# Side-chain substitutions in a minibinder against a DUF2147 protein

The target was a DUF2147 domain-containing protein from Dyadobacter.

Target sequence: MSLFRKSTCLIAGVLIFWCDVGYSQAEISGKWLSPDGDRKIEIYENNGSYSGKIIWLKSNTGKVRVGDIVMKNIIYKNDHWEGSAYIPARDRDLPVSISMPGDDELEMTGKVGMISRTKRWKRCK

Starting binder sequence: QRPSDNYSPEQLEFLKGIFDSFVDPVADRHKKGLNTDFTEEENIEVYKEGITDYYKKEYGTDNVSEEFKDELVRHLEAVGEEFADELFANFA

The predicted pose of the binder on its target:
Amino acid sequence: MSLFRKSTCLIAGVLIFWCDVGYSQAEISGKWLSPDGDRKIEIYENNGSYSGKIIWLKSNTGKVRVGDIVMKNIIYKNDHWEGSAYIPARDRDLPVSISMPGDDELEMTGKVGMISRTKRWKRCK
Amino acid sequence: QRPSDNYSPEQLEFLKGIFDSFVDPVADRHKKGLNTDFTEEENIEVYKEGITDYYKKEYGTDNVSEEFKDELVRHLEAVGEEFADELFANFA
């Protein structure tokens, strides 16, 4: 048994460790509860992009309904996701970005120019 | 204390009307694939365009002094995050 093989494995192990830490991609697909607890969305992938739809509403009082698509054309870019949020009151698509500070936490940021607002959603069981 | 607490309901309705007037230009740029990540200077111009559009719609004139536009921009910057929260409140 060669000491060079062990040394090579250690070097490769270190590189693999850095690659695992630096290149692990979080999974945004799944069911997510709003920070106020008043709605749930499901994020899902189709052909390399993600969409989001309302799957539950605490009350039926707004301009969105269960089944409405409210996130469109979400793509992974660098270490976050970017795409469109549908704003029902305006019938408009606005820029949105998404990050995951943890496996069960999703931060969505909507933007209007330099004004941005971030909401933290929690993964549903 | 929230920034909006510094304003009367009538002042807030006025400022919201102006804020609403520039949402569509941002959405139009996003739809076209144009950059919507504005510099501070570009954002001020978006506010001023919104003020002019609101005045055309509500008062039939686009003759708004630069001094008054500058004052309104300061107010819009003060309440803008709260208005954006309301805009995105029904965001999925």
């Amino acid at each position: 048994m060669s000491l060079f093989r062990k040394s090579t494995c250690l070097i490769a192990g270190v590189l693999i460790f850095w690659c695992d830490v630096g290149y692990s991609q979080a999974e945004i697909s799944g069911k997510w509860l709003s920070p106020d607890g008043d709605r749930k969305i499901e994020i899902y992938e189709n052909n390399g992009s993600y969409s989001g739809k309302i799957i539950w509403l605490k009350s039926n009082t707004g301009k969105v309904r269960v089944g409405d698509i409210v996130m469109k054309n979400i793509i992974y870019k660098n270490d976050h996701w970017e795409g469109s949020a549908y704003i029902p009151a305006r019938d408009r698509d606005l820029p949105v970005s998404i990050s995951m500070p943890g496996d069960d936490e999703l931060e969505m940021t909507g933007k209007v120019g330099m004004i941005s607002r971030t909401k933290r959603w929690k993964r549903c069981k | 204390q929230r920034p909006s607490d510094n304003y009367s309901p009538e002042q807030l309705e006025f400022l919201k009307g102006i804020f609403d007037s520039f949402v569509d230009p941002v959405a139009d740029r996003h739809k076209k694939g144009l950059n919507t990540d504005f510099t501070e200077e570009e954002n001020i111009e978006v506010y001023k365009e919104g003020i002019t559009d609101y005045y055309k719609k509500e008062y039939g004139t686009d003759n708004v002094s630069e001094e008054f536009k500058d004052e309104l921009v300061r107010h819009l910057e003060a309440v803008g995050e709260e208005f954006a929260d309301e805009l995105f409140a029904n965001f999925a």

Binding was never measured; all structures and outcomes described here are computational predictions.

## Trial 1: E81->R

The substitution E81->R was predicted to be affinity-neutral. In the binder's third helix, E81 had formed a salt bridge with target R117. Arginine still lay against R117 but brought like charges together, suggesting that this bridge was dispensable here. The starting design remained the running best.

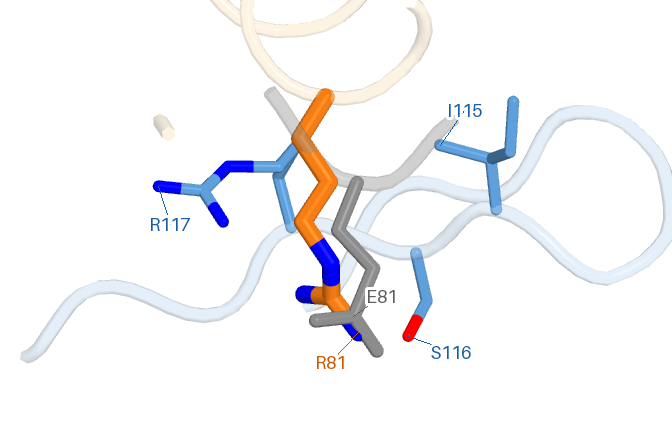
E81->R near target I115 and R117, with the old side chain gray, the new one orange and target residues blue. In every panel, a dashed line is a polar contact in that particular model; the text follows the consensus of the predictions, so the two can differ.

## Trial 2: A27->L and A92->L

The predicted binding outlook for A27->L with A92->L was neutral. In the first helix, L27 added target L94 to an existing contact with target R92. The binder's terminal residue left target I41 for V70, M71, A85 and M108, and made a backbone hydrogen bond to target W121. This broader hydrophobic contact brought no evident advantage, and neither leucine was kept.

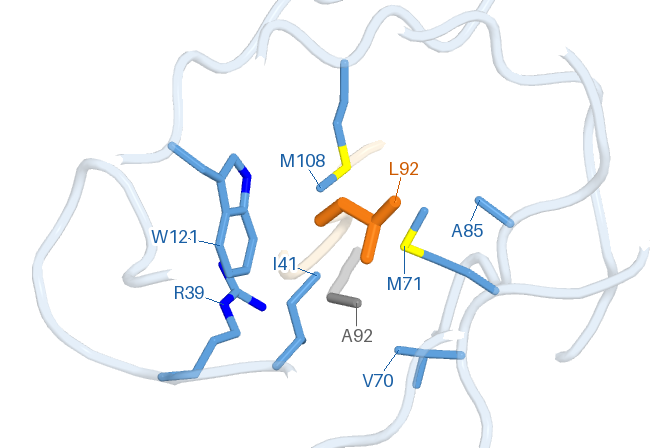
A92->L with target I41, V70, M71, A85, M108 and W121.

## Trial 3: L87->R and F88->D

For binding to the target, L87->R with F88->D was predicted to be detrimental. In the third helix, R87 traded packing against target R90 and L94 for a like-charge approach to R90. Binder D88 formed a salt bridge with that arginine but lost the ring's contacts with target L94, G110 and K111. Charges probably suited this largely nonpolar patch poorly, and both were discarded.

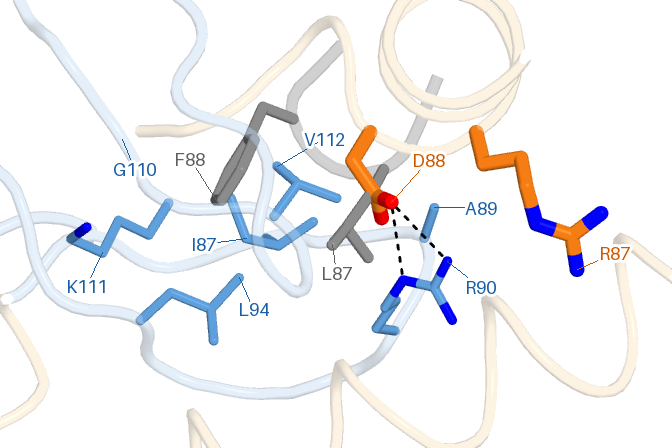
L87->R and F88->D with target I87, R90, L94 and V112.

## Trial 4: K31->E and F91->M

Together, K31->E and F91->M were modelled as strongly affinity-enhancing. In the first helix, K31 had lacked a steady partner, whereas glutamate formed a salt bridge with target R92. In the terminal loop, M91 retained contacts with target A85, I87 and M108, added G110 and K119, and made a backbone hydrogen bond to target R39.

Charge complementarity and a flexible hydrophobic side chain may both have helped, but their contributions were not separated. This design became the running best.

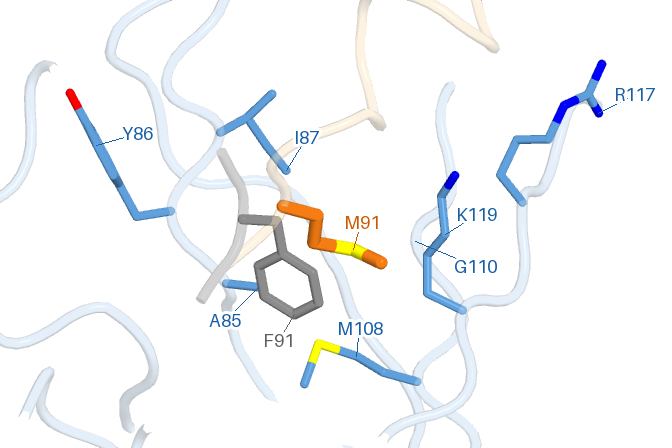
F91->M with target A85, I87, M108, G110 and K119.

## Trial 5: Q11->E

Q11->E had a neutral computed outlook for binding. Neither side chain at this first-helix position made steady contact with the target, and the running best was unchanged.

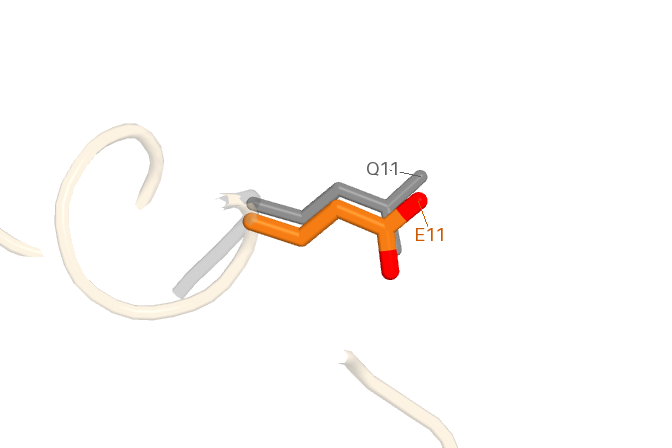
Q11->E, with no target residue near enough to show.

## Trial 6: F88->W

For modelled binding, F88->W was severely detrimental. Tryptophan touched the same target residues as phenylalanine: I87, L94, G110, K111, V112 and R117. Elsewhere, binder V23 and L87 lost target V112, and binder D37 lost its salt bridge with target K111. The larger ring may have displaced neighbouring parts of the interface, and F88 was retained.

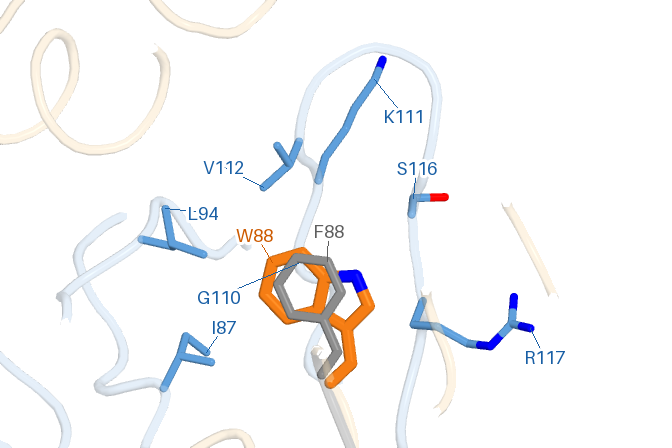
F88->W among target I87, L94, K111, V112 and R117.

## Trial 7: F68->K

The prediction classed F68->K as affinity-enhancing. Neither residue at this third-helix position steadily touched the target. Binder E81 gained contact with target I115 while binder V23 lost target V112, shifts that did not clearly explain the improvement. K68 was carried into the running best.

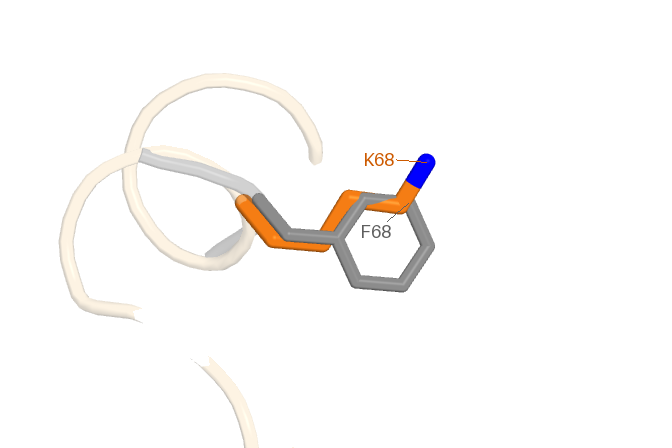
F68->K, with no target residue within drawing range.

## Trial 8: N43->M and N90->W

The computed binding outlook for N43->M with N90->W was strongly negative. In the second helix, M43 touched target G113 and M114 but gave up asparagine's hydrogen bond to the M114 backbone. In the terminal loop, W90 extended beyond target P88 to V70, M71, A85 and I87, and hydrogen-bonded to the backbone of target Y86.

Meanwhile, binder E81 and M91 lost backbone hydrogen bonds to target R117 and R39, respectively. The new packing may have come at the expense of existing interactions, and both substitutions were dropped.

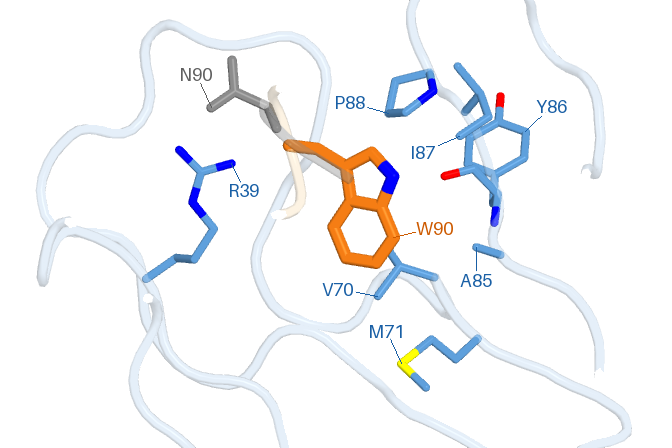
N90->W with target V70, M71, Y86, I87 and P88.

## Trial 9: F88->S

For binding, F88->S was expected to be highly detrimental. Serine touched only target K119, giving up the ring's whole patch, including target I87, L94 and V112. The loss of buried nonpolar surface was the likely cause, and the running best stood.

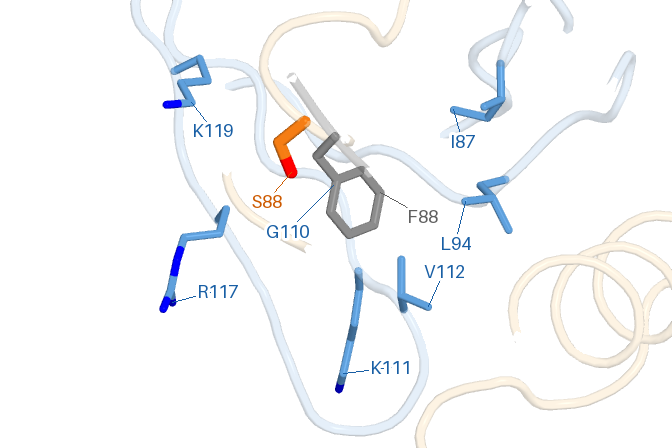
F88->S with target I87, L94, V112 and K119.

## Trial 10: A89->R

A89->R was computed to be affinity-reducing. Alanine, late in the third helix, had only grazed target K119, and arginine merely brushed target D36, R39 and K119. Positive charge near basic residues may have been unfavorable, though such faint contacts left the cause uncertain. A89 stayed.

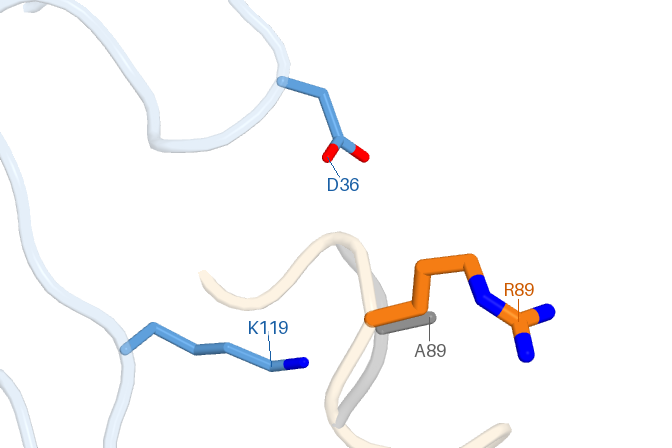
A89->R near target D36 and K119.

## Trial 11: A84->Q and M91->D

With A84->Q and M91->D, the predicted binding outlook was sharply negative. In the third helix, Q84 exchanged target R117 for I115 and hydrogen-bonded to the backbones of target G110 and V112. Binder D91 lost methionine's packing, including target A85, I87 and M108, and scarcely reached target R39. Vacating that hydrophobic site was plausibly costly, although Q84 may also have contributed. Neither was kept.

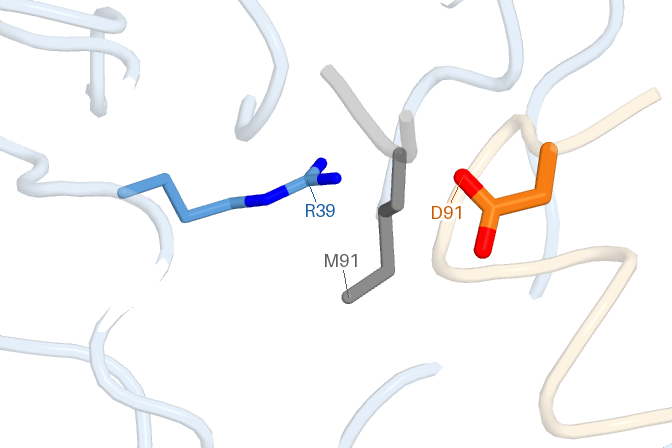
M91->D near target R39, with the old binder overlaid on the new pose.

## Trial 12: A84->N and F88->L

For predicted binding, A84->N with F88->L was very detrimental. Binder N84 kept target R117 and added packing and a hydrogen bond to the backbone of target I115. Binder L88 held only target G110 and R117, suggesting that a smaller hydrophobic residue could not replace the ring, though its effect was not isolated. The pair was rejected.

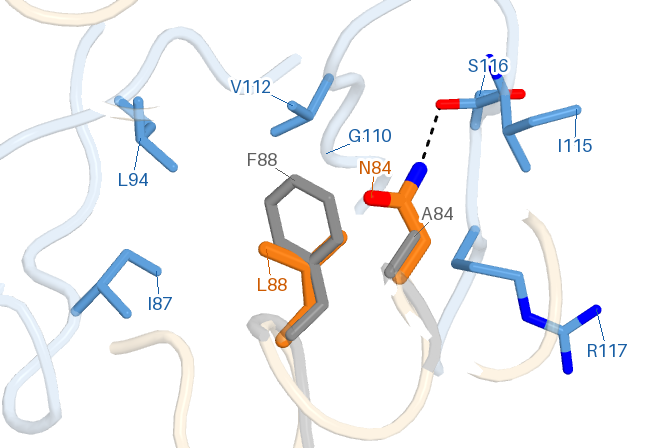
A84->N and F88->L with target I87, L94, G110, I115 and R117.

## Trial 13: H30->R

H30->R was modelled as affinity-neutral. In the first helix, histidine had hydrogen-bonded to target S84 and rested against L94 and P95. Arginine kept target P95, formed a salt bridge with target E82 and hydrogen-bonded to the target backbone at G83 and V96. Gains and losses apparently balanced, and H30 remained.

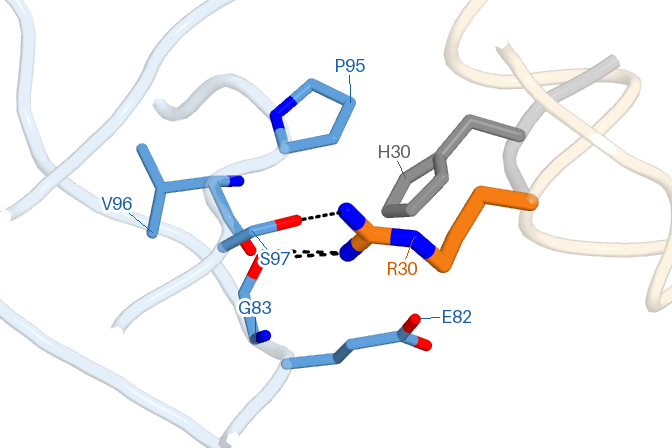
H30->R with target E82, G83, P95 and V96, the old binder overlaid on the new pose.

## Trial 14: E31->A and E81->Y

The modelled binding outlook for E31->A with E81->Y was strongly negative. Alanine removed the salt bridge to target R92, while tyrosine kept target I115 but lost every interaction with target R117. Since E81->R had been tolerated, losing the R92 bridge or R117 contact may have mattered more than the charge at position 81. Both glutamates were retained.

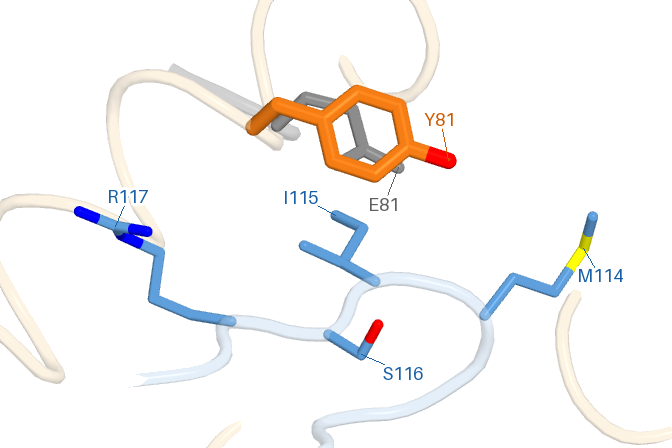
E81->Y beside target M114, I115, S116 and R117.

## Trial 15: F22->Y

For binding to the target, F22->Y was predicted to be beneficial. This first-helix ring stayed against target V112, and the added hydroxyl hydrogen-bonded to the backbone of target G113. Adding a polar bond while preserving the packing probably explained the gain, even though binder N43 lost its bond to target M114. Y22 joined the running best.

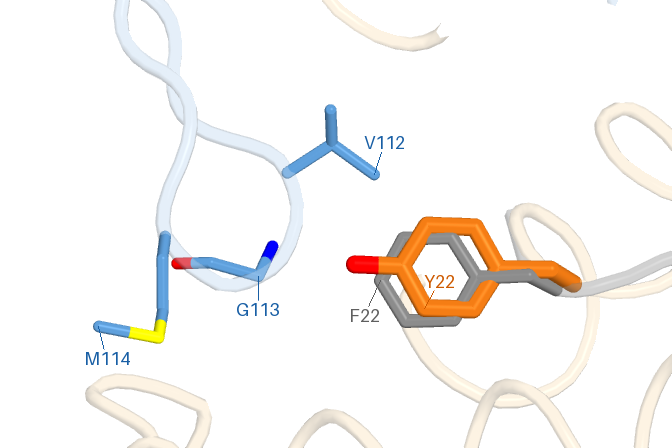
F22->Y beside target V112, G113 and M114.

## Trial 16: A84->L

A84->L was predicted to be strongly affinity-reducing. Alanine had touched target I115, and leucine also reached target V112, S116 and R117. However, binder Y22 moved its hydrogen bond from target G113 to V112, and binder E81 lost target I115. Crowding was a plausible cause, consistent with the paired trials of Q84 and N84. Alanine was kept.

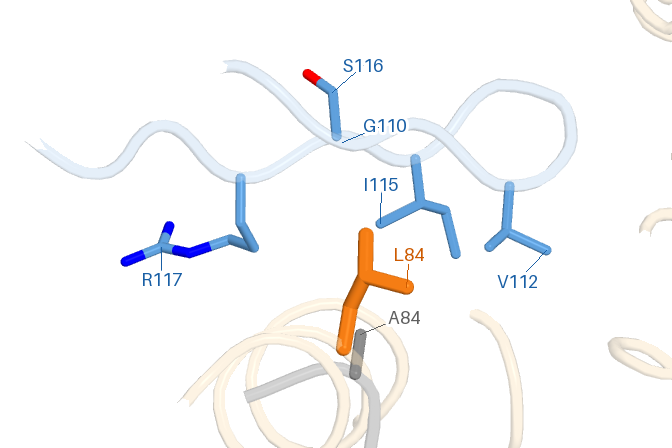
A84->L among target V112, I115, S116 and R117.

## Trial 17: D85->N

The expected binding outlook for D85->N was neutral. In the third helix, a hydrogen bond replaced the salt bridge to target R117, suggesting that an uncharged polar partner sufficed. The running best did not change.

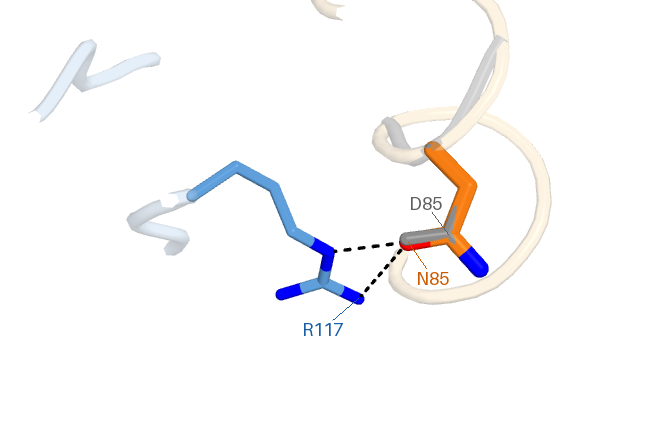
D85->N beside target R117.

## The final design and what the predictions favored

The overall best design came from trial 15. It carried F22->Y, K31->E, F68->K and F91->M, and was predicted to be far better than the start, with a confidently modelled interface.

Final binder sequence: QRPSDNYSPEQLEFLKGIFDSYVDPVADRHEKGLNTDFTEEENIEVYKEGITDYYKKEYGTDNVSEEKKDELVRHLEAVGEEFADELFANMA

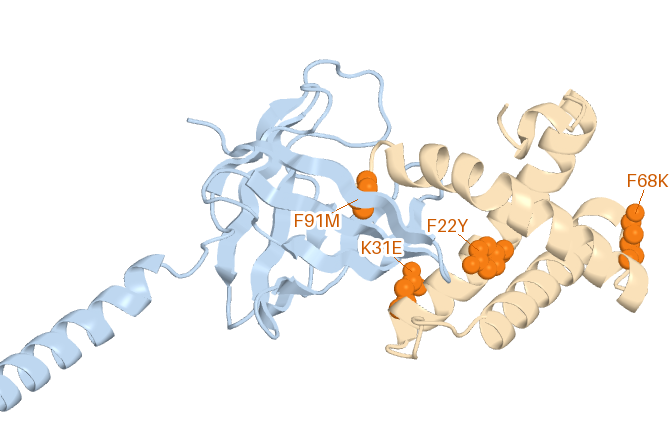
The final complex, with the target pale blue, the binder pale orange and side chains changed from the start as orange spheres.

The predictions favored a closely fitted hydrophobic centre: binder F88 against target I87, L94 and G110 to V112, and flexible binder M91 against target A85, I87 and M108. Around it, acidic binder residues D20, D24, D28 and E31 met target R90 or R92, although E31 and M91 were only shown to help as a pair. Tyrosine suited binder position 22, combining ring packing with a bond to the target backbone. Binder positions 81 and 85 faced target R117, but each tolerated losing its negative charge, and lysine was preferred at binder position 68 for unclear reasons.

The predictions disfavored larger, smaller or polar replacements for binder F88, and bulk in place of binder A84 or A89. Designs with charge at binder position 87 or 91 also fared worse, though only paired substitutions tested this. Extra contacts alone were a poor guide: the preferred side chains matched the local chemistry while leaving the central packing intact.